A minibinder against an Anaerolineales acyl-CoA thioesterase

The binder covered a surface of the acyl-CoA thioesterase from an Anaerolineales bacterium that spanned helices, strands and two arginine-bearing loops, mixing hydrophobic patches with positive charge. All structures and outcomes were computed rather than measured, with each predicted complex scored at its interface.

Target sequence: MSAEYPLLTEIAFPIRSYDTDFMGVVNNVVYVRWLSDLRHELLASTVSLAELMADGLGPALTRTEVNYLRPIRLADRPVGRMWVTQLRRTSWRVAAEFRCGDQLMASAQQAGCFIDLASLRPARVPAAMATAYDAQRPE

Starting binder, 86 residues: GFSVDITVDGDTLTNKLSNGKSATAKINDDKVVLLGDKSLFKVSEDDEFYDDLDDEDREVLEEFAAYTVDELIDAIESAVELFYNN

Computed backbone of the complex, before any changes:
Amino acid sequence: MSAEYPLLTEIAFPIRSYDTDFMGVVNNVVYVRWLSDLRHELLASTVSLAELMADGLGPALTRTEVNYLRPIRLADRPVGRMWVTQLRRTSWRVAAEFRCGDQLMASAQQAGCFIDLASLRPARVPAAMATAYDAQRPE
Amino acid sequence: GFSVDITVDGDTLTNKLSNGKSATAKINDDKVVLLGDKSLFKVSEDDEFYDDLDDEDREVLEEFAAYTVDELIDAIESAVELFYNN
Repeated sequence: MSAEYPLLTEIAFPIRSYDTDFMGVVNNVVYVRWLSDLRHELLASTVSLAELMADGLGPALTRTEVNYLRPIRLADRPVGRMWVTQLRRTSWRVAAEFRCGDQLMASAQQAGCFIDLASLRPARVPAAMATAYDAQRPE
Repeated sequence: GFSVDITVDGDTLTNKLSNGKSATAKINDDKVVLLGDKSLFKVSEDDEFYDDLDDEDREVLEEFAAYTVDELIDAIESAVELFYNN
């Protein structure tokens, strides 16, 4: 596993006509939905959703930054990649890139934490996620 | 699936999960008190979790703790929908 991209997750995103404006350019809000899909798949690759449900844990997103470098258009076939850049006791950070072939179209960073969904108090990052991250990080 | 039932009555938010867990939280100035009483990141509880948070954890928690009640409810309901009901 590459030490540079812990918990690397990839999704190919089909473009639909209603994702674009009248010029055929993907709306900025679509990137937010793509990032949500990536986070869901990334977390699901490390920890059972049944265990998260039983424990009542949920990730909460607190910050999103997106850099729109080149417009993605209806005919494009972007691939989104996401990986964990930081994992602490309750907080997490991820980075993402959206590429068409070799061309970087957009980049993003997001941050958040885990909460106990009942009490709304901060909760520890799931142990399985922390273990998977530590196994892929350089020293 | 999994669901949440969030109700607000006065300064009390009650949250009931479909897994049987429930809890209450206090509302102060349109914010849910997430980190114990009113001390920033310091709670009256003797809990190692809160005493040992590093600066990175605190930075993220400060942004989360600034949510209004409505923003917090929206965030919880969205997280449940995205992660548990797909």

Each step edited the binder and was compared with the reference, the best design up to that point.

Step 1. L82N changed a second-helix leucine that grazed target Ser36 and His40. Predicted affinity fell sharply. No reliable pose was found, and the leucine's marginal contacts did not explain so large a loss.

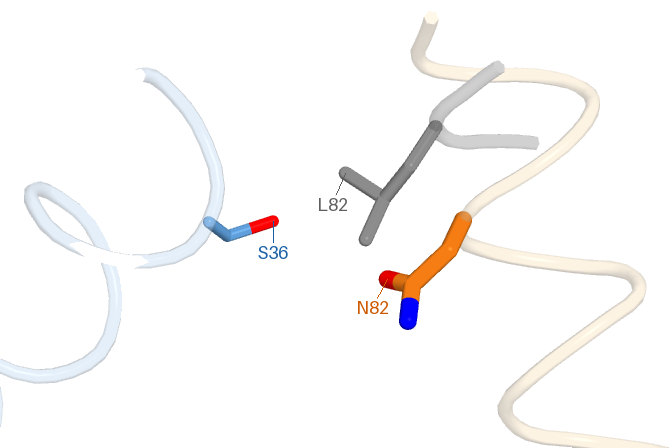
L82N near target Ser36, overlaid on the earlier pose, with the old side chain gray, the new one orange and target residues blue. Here and below, any dashes link polar atoms that lie close in one sampled model; the text counts only contacts that most of the models share.

Step 2. F2V, F49D and Y67T changed three aromatic loop residues. Phe2 had rested on target Met53 and Leu117, Phe49 on target Arg89, Thr90 and Pro122 to Arg124, and Tyr67 had hydrogen-bonded to the target's Leu61 backbone. Predicted affinity decreased greatly. The complex could not be modelled confidently, perhaps because so much ring surface was removed.

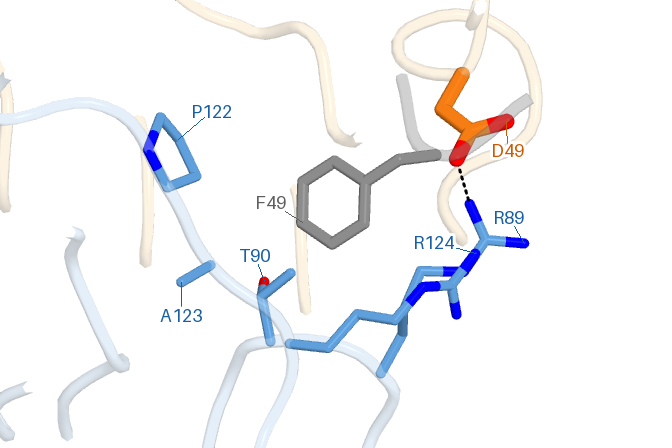
F49D with target Arg89, Thr90 and Pro122 to Arg124.

Step 3. E56D shortened a first-helix glutamate that lay against target Gln86 and Arg88 and paired with target Arg93, while L82D replaced the leucine near target Ser36. Predicted affinity held level. Asp56 moved its salt bridge to target Arg88, plausibly an even trade, and Asp82 made no lasting contact.

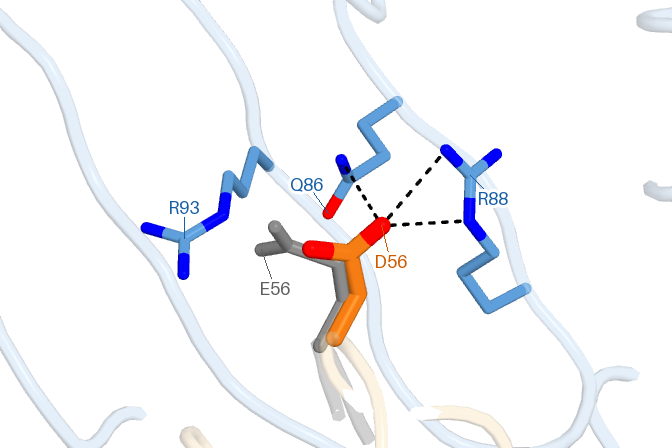
E56D with target Gln86, Arg88 and Arg93.

Step 4. D57V, E59Y and E63L removed acids from the first helix. Asp57 had hydrogen-bonded to the target backbone from Arg89 to Ser91 and to the Ser91 side chain, Glu59 had paired with target Arg93, and Glu63 had brushed target Thr62 and Arg63. The variant was far inferior by the score. Its placement was uncertain. Valine cannot accept the aspartate's hydrogen bonds, a likely cause, though no edit was isolated.

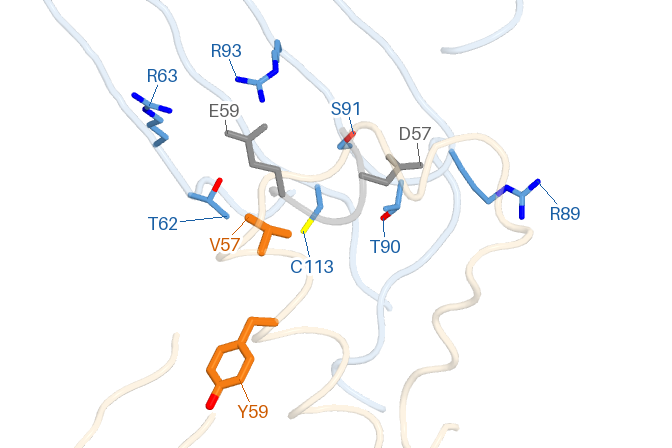
D57V and E59Y, overlaid on the earlier pose, near target Arg89 to Ser91 and Arg93.

Step 5. I76P replaced a second-helix isoleucine that leaned on target Leu120. Predicted affinity fell steeply. No dependable pose emerged. Proline lacks the amide hydrogen that a helix needs, so it probably disturbed the fold as well as the hydrophobic contact.

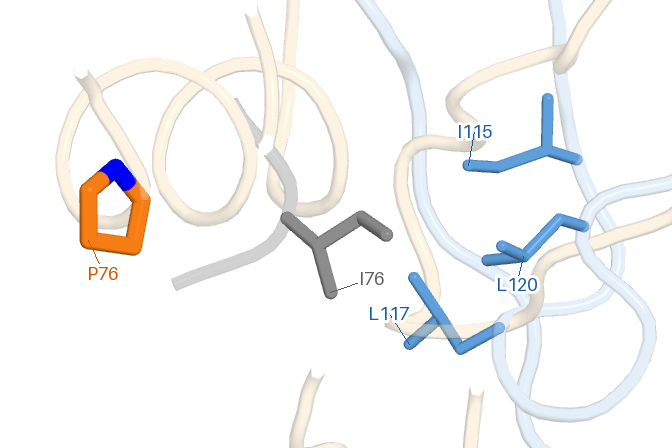
I76P, overlaid on the earlier pose, near target Ile115, Leu117 and Leu120.

Step 6. E48D changed a loop glutamate whose backbone hydrogen-bonded to target Arg89, and E56D again shortened the partner of target Arg93. Predicted affinity rose, and both edits entered the reference. Asp48 only grazed target Arg89, while Asp56 paired with target Arg88 and hydrogen-bonded to target Gln86. That hydrogen bond, absent in step 3, may have helped, but the credit could not be divided.

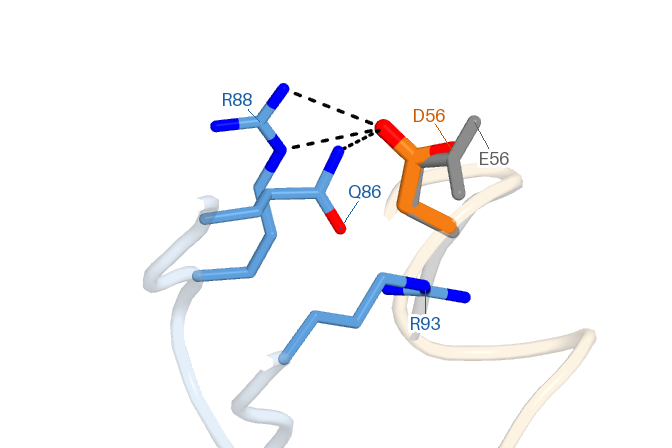
E56D with target Gln86, Arg88 and Arg93.

Step 7. S44Y and F49W enlarged two loop residues, a serine just reaching target Arg121 and the phenylalanine lying on target Arg89, Thr90 and Pro122 to Arg124. Predicted affinity was essentially unchanged. Tyr44 skimmed target Pro122, and Trp49 kept the old packing except against target Arg89, suggesting that another large ring could serve.

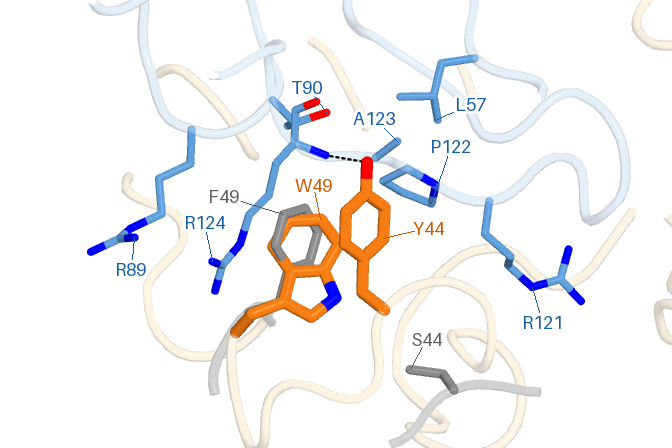
S44Y and F49W with target Arg89, Thr90 and Arg121 to Arg124.

Step 8. N15V changed a strand asparagine that hydrogen-bonded to the target's Leu117 backbone and touched target Ala118, while F49L replaced the ring beside target Pro122. A large decrease in predicted affinity followed. The binder had no clear pose, which could have reflected the lost hydrogen bond, the lost ring or both.

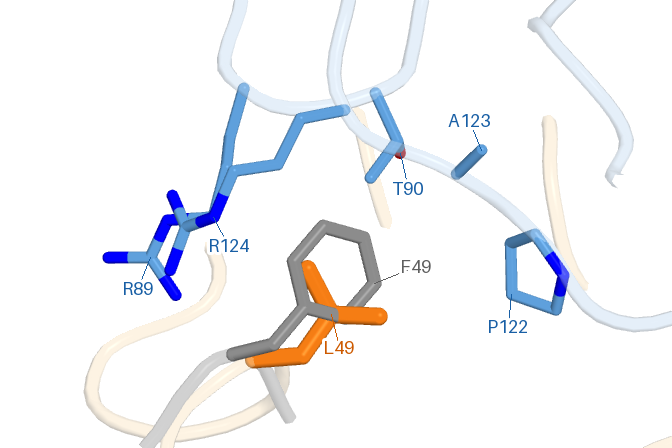
F49L with target Arg89, Thr90 and Pro122 to Arg124.

Step 9. Y67M, L82D and F83L were combined. Tyr67 had bonded to the target's Leu61 backbone, Leu82 had rested on target Ser36, and Phe83 on target Arg39, His40, Leu43 and Pro59. Predicted affinity increased, and all three were kept. Met67 met target Thr62, and Leu83 settled against target Leu52, Met53 and Pro59. Asp82 formed a salt bridge with target Arg39 and hydrogen bonds to target Ser36 and, through its backbone, His40. Binder Asp51 also gained a backbone bond to target Arg89. Since Asp82 had been idle in step 3, the smaller residue 83 may have let it reach Arg39.

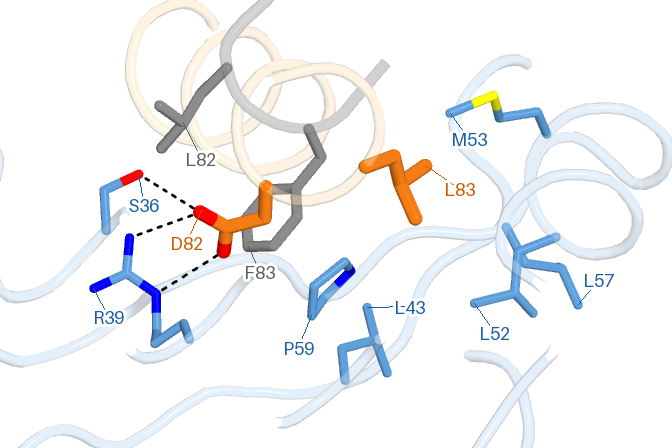
L82D and F83L with target Ser36, Arg39, Leu52, Met53 and Pro59.

Step 10. N19Q lengthened a loop asparagine bonded to the backbone of target Met53 and Ala54, and A79K replaced a helix alanine against target Pro59. Predicted affinity fell markedly. With no trustworthy pose, the cause remained open: glutamine may have overshot the backbone, or lysine crowded the proline.

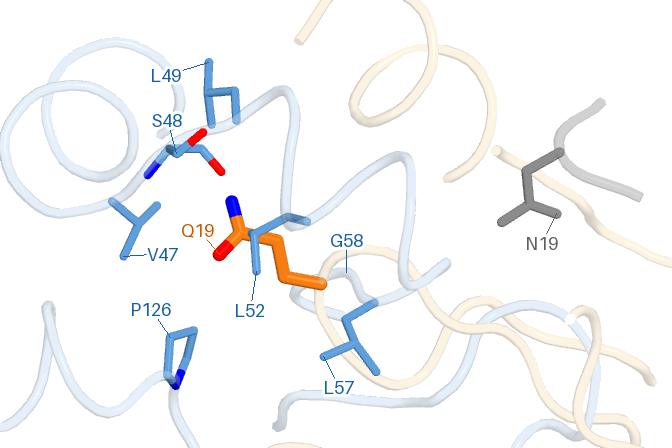
N19Q, overlaid on the earlier pose, near target Leu49, Leu52 and Leu57.

Step 11. F49H changed the ring on target Arg89, Thr90 and Pro122 to Arg124, and M67Y restored tyrosine in place of the methionine on target Thr62. This design was inferior by the score. Tyr67 regained its bond to the target's Leu61 backbone, but His49 held no stable contact. Binder Tyr50 lost target Pro122 and binder Asp51 its bond to target Arg89, although binder Leu40 reached Pro122. The smaller, more polar ring probably anchored the loop poorly.

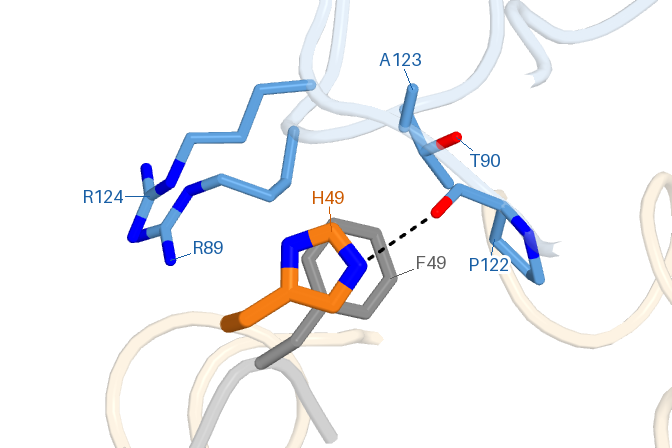
F49H with target Arg89, Thr90 and Pro122 to Arg124.

Step 12. K21N replaced a strand lysine that hydrogen-bonded to the target's Asp55 backbone. Predicted affinity barely moved. Asn21 made only glancing contact with target Asp55 and Ala118, so the bond apparently mattered little.

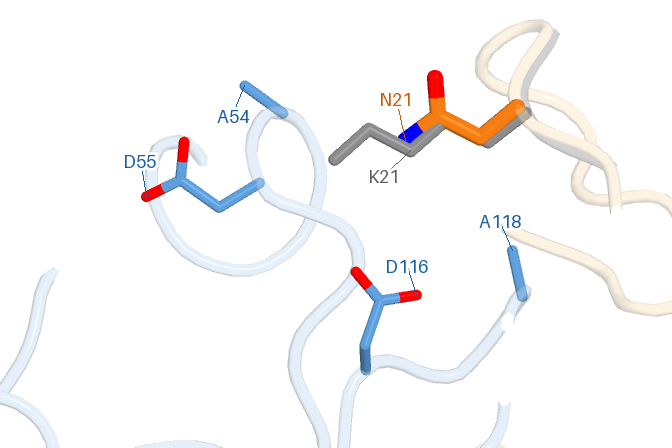
K21N with target Ala54, Asp55, Asp116 and Ala118.

Step 13. N19F put a ring in place of the asparagine bonded to the backbone of target Met53 and Ala54, and V60L enlarged a helix valine seated on target Ser91, Gly112 and Cys113. Predicted affinity decreased severely. No convincing complex resulted. Phenylalanine cannot make those hydrogen bonds, and leucine may have been too bulky for the valine's site.

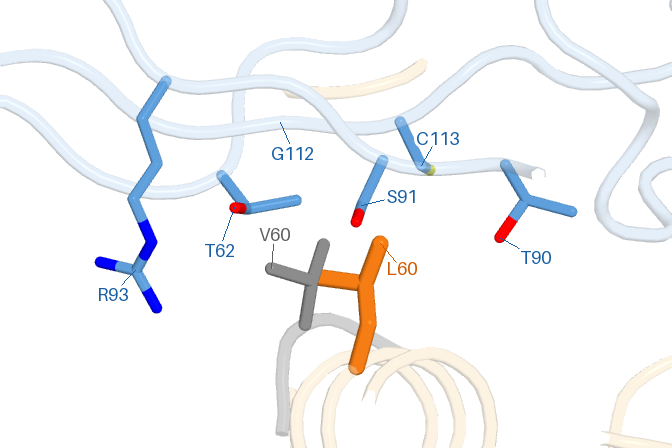
V60L with target Ser91, Gly112 and Cys113.

Step 14. A23V, E63Q and Y84L changed a strand alanine on target Ser119, a glutamate bonded to target Thr62 and Arg63, and a tyrosine then just touching target Met53. The variant tied with the reference by the score. Val23 added target Ala118, Gln63 kept only the hydrogen bond to target Thr62, and Leu84 grazed target His40 and Met53. Binder Asn19 and Lys21 lost bonds to target Met53 and Asp55, respectively, so gains and losses may have cancelled.

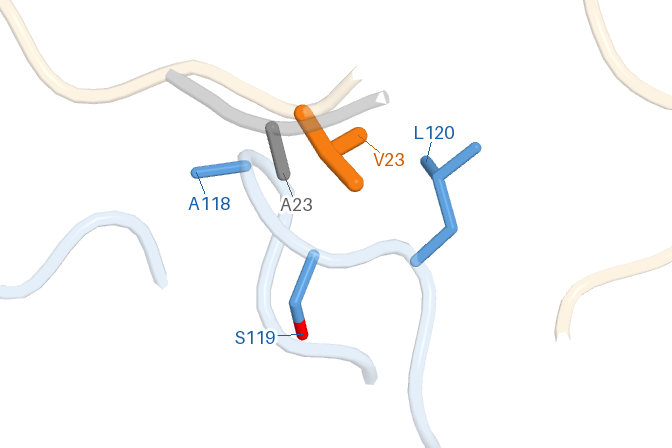
A23V with target Ala118, Ser119 and Leu120.

Step 15. F49Q, D56Q and F64E replaced the ring beside target Pro122, the aspartate engaging target Gln86 and Arg88, and a helix phenylalanine covering target Ala60, Thr62, Cys113 and Ile115. Predicted affinity fell heavily. The pose became unreliable, probably because polar groups now faced two largely nonpolar patches and a salt bridge was gone.

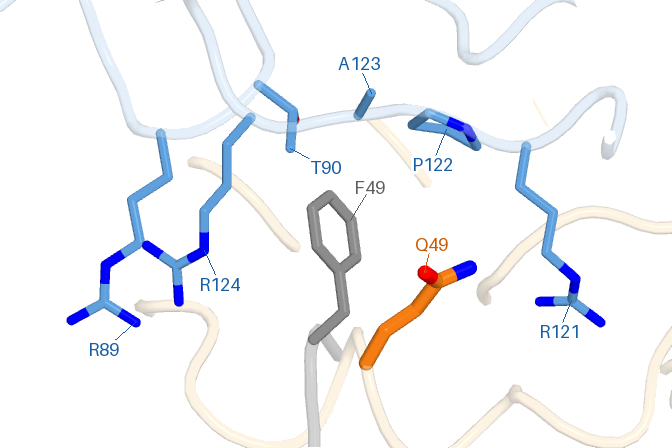
F49Q with target Arg89, Thr90 and Arg121 to Arg124.

Step 16. A25L enlarged a strand alanine that had no consistent target contact. Predicted affinity rose, making this the reference. Leu25 lightly touched target Ala118, Ser119 and Leu120. It may have extended the hydrophobic cover of that loop, though such faint contacts explained the gain only partly.

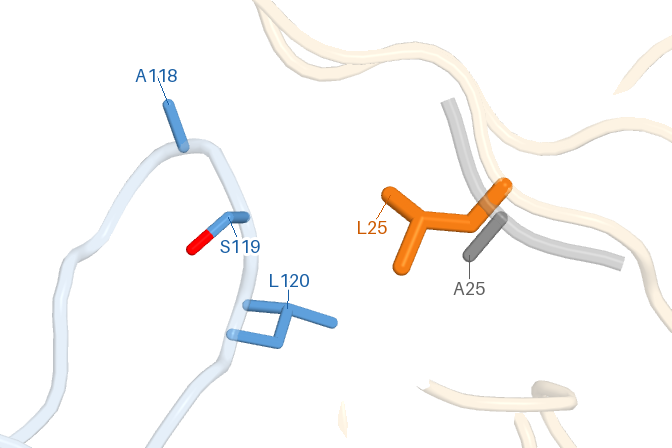
A25L with target Ala118, Ser119 and Leu120.

Step 17. N15V changed the asparagine bonded to the backbone of target Leu117 and Ala118, and Y84Q replaced the tyrosine resting on target Met53. The result was superior by the score, and both edits were retained. Val15 lay against target Ala118, the Gln84 backbone hydrogen-bonded to target His40, and binder Leu25 now packed against target Leu120. Nonpolar packing may have outweighed the lost bonds. Valine's tolerance here also pointed to F49L as the likelier problem in step 8, although the background differed.

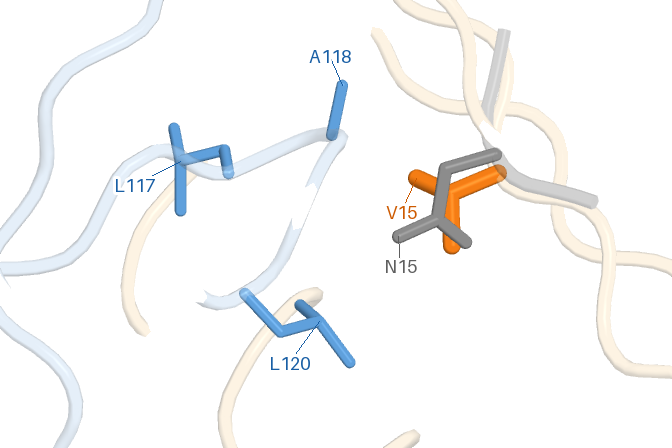
N15V with target Leu117, Ala118 and Leu120.

This design was the best overall, carrying N15V, A25L, E48D, E56D, Y67M, L82D, F83L and Y84Q. Its interface was confidently modelled, and its predicted affinity was far above that of the starting binder.

Final binder: GFSVDITVDGDTLTVKLSNGKSATLKINDDKVVLLGDKSLFKVSEDDDFYDDLDDDDREVLEEFAAMTVDELIDAIESAVEDLQNN

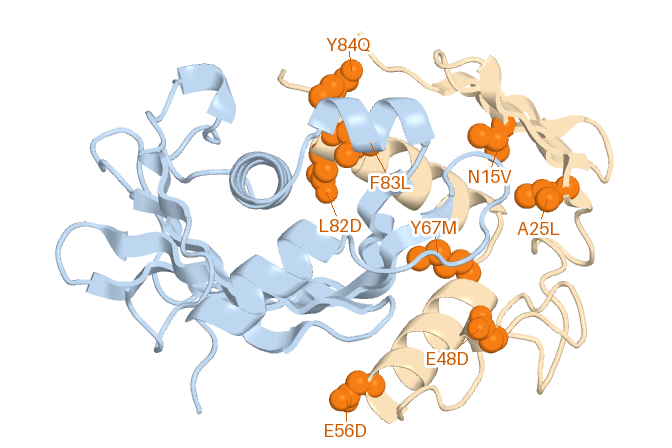
The final complex, with the target pale blue, the binder pale orange and side chains that differ from the start as orange spheres.

Overall, the predictions favored a hydrophobic center bordered by acids. Binder position 49 needed a large aromatic ring, phenylalanine or tryptophan, beside target Pro122. Binder Val60, Leu61 and Phe64 covered the area around target Cys113, while Val15, Leu17, Leu25, Leu72 and Ile76 lined target Leu117 to Leu120, and Leu83 met target Leu52 and Met53. Among the binder's acids, Asp54 and Asp56 paired with target Arg88, Glu59 with target Arg93 and Asp82 with target Arg39. Binder Asp57 and Asn19 supplied short polar side chains that bonded to exposed target backbone.

The predictions disfavored proline at binder position 76 and asparagine at 82, each tested alone. On weaker evidence from combined edits, they also argued against smaller or polar residues at 49, larger ones at 19, 60 or 79, charge at 64, and stripping acids from the first helix.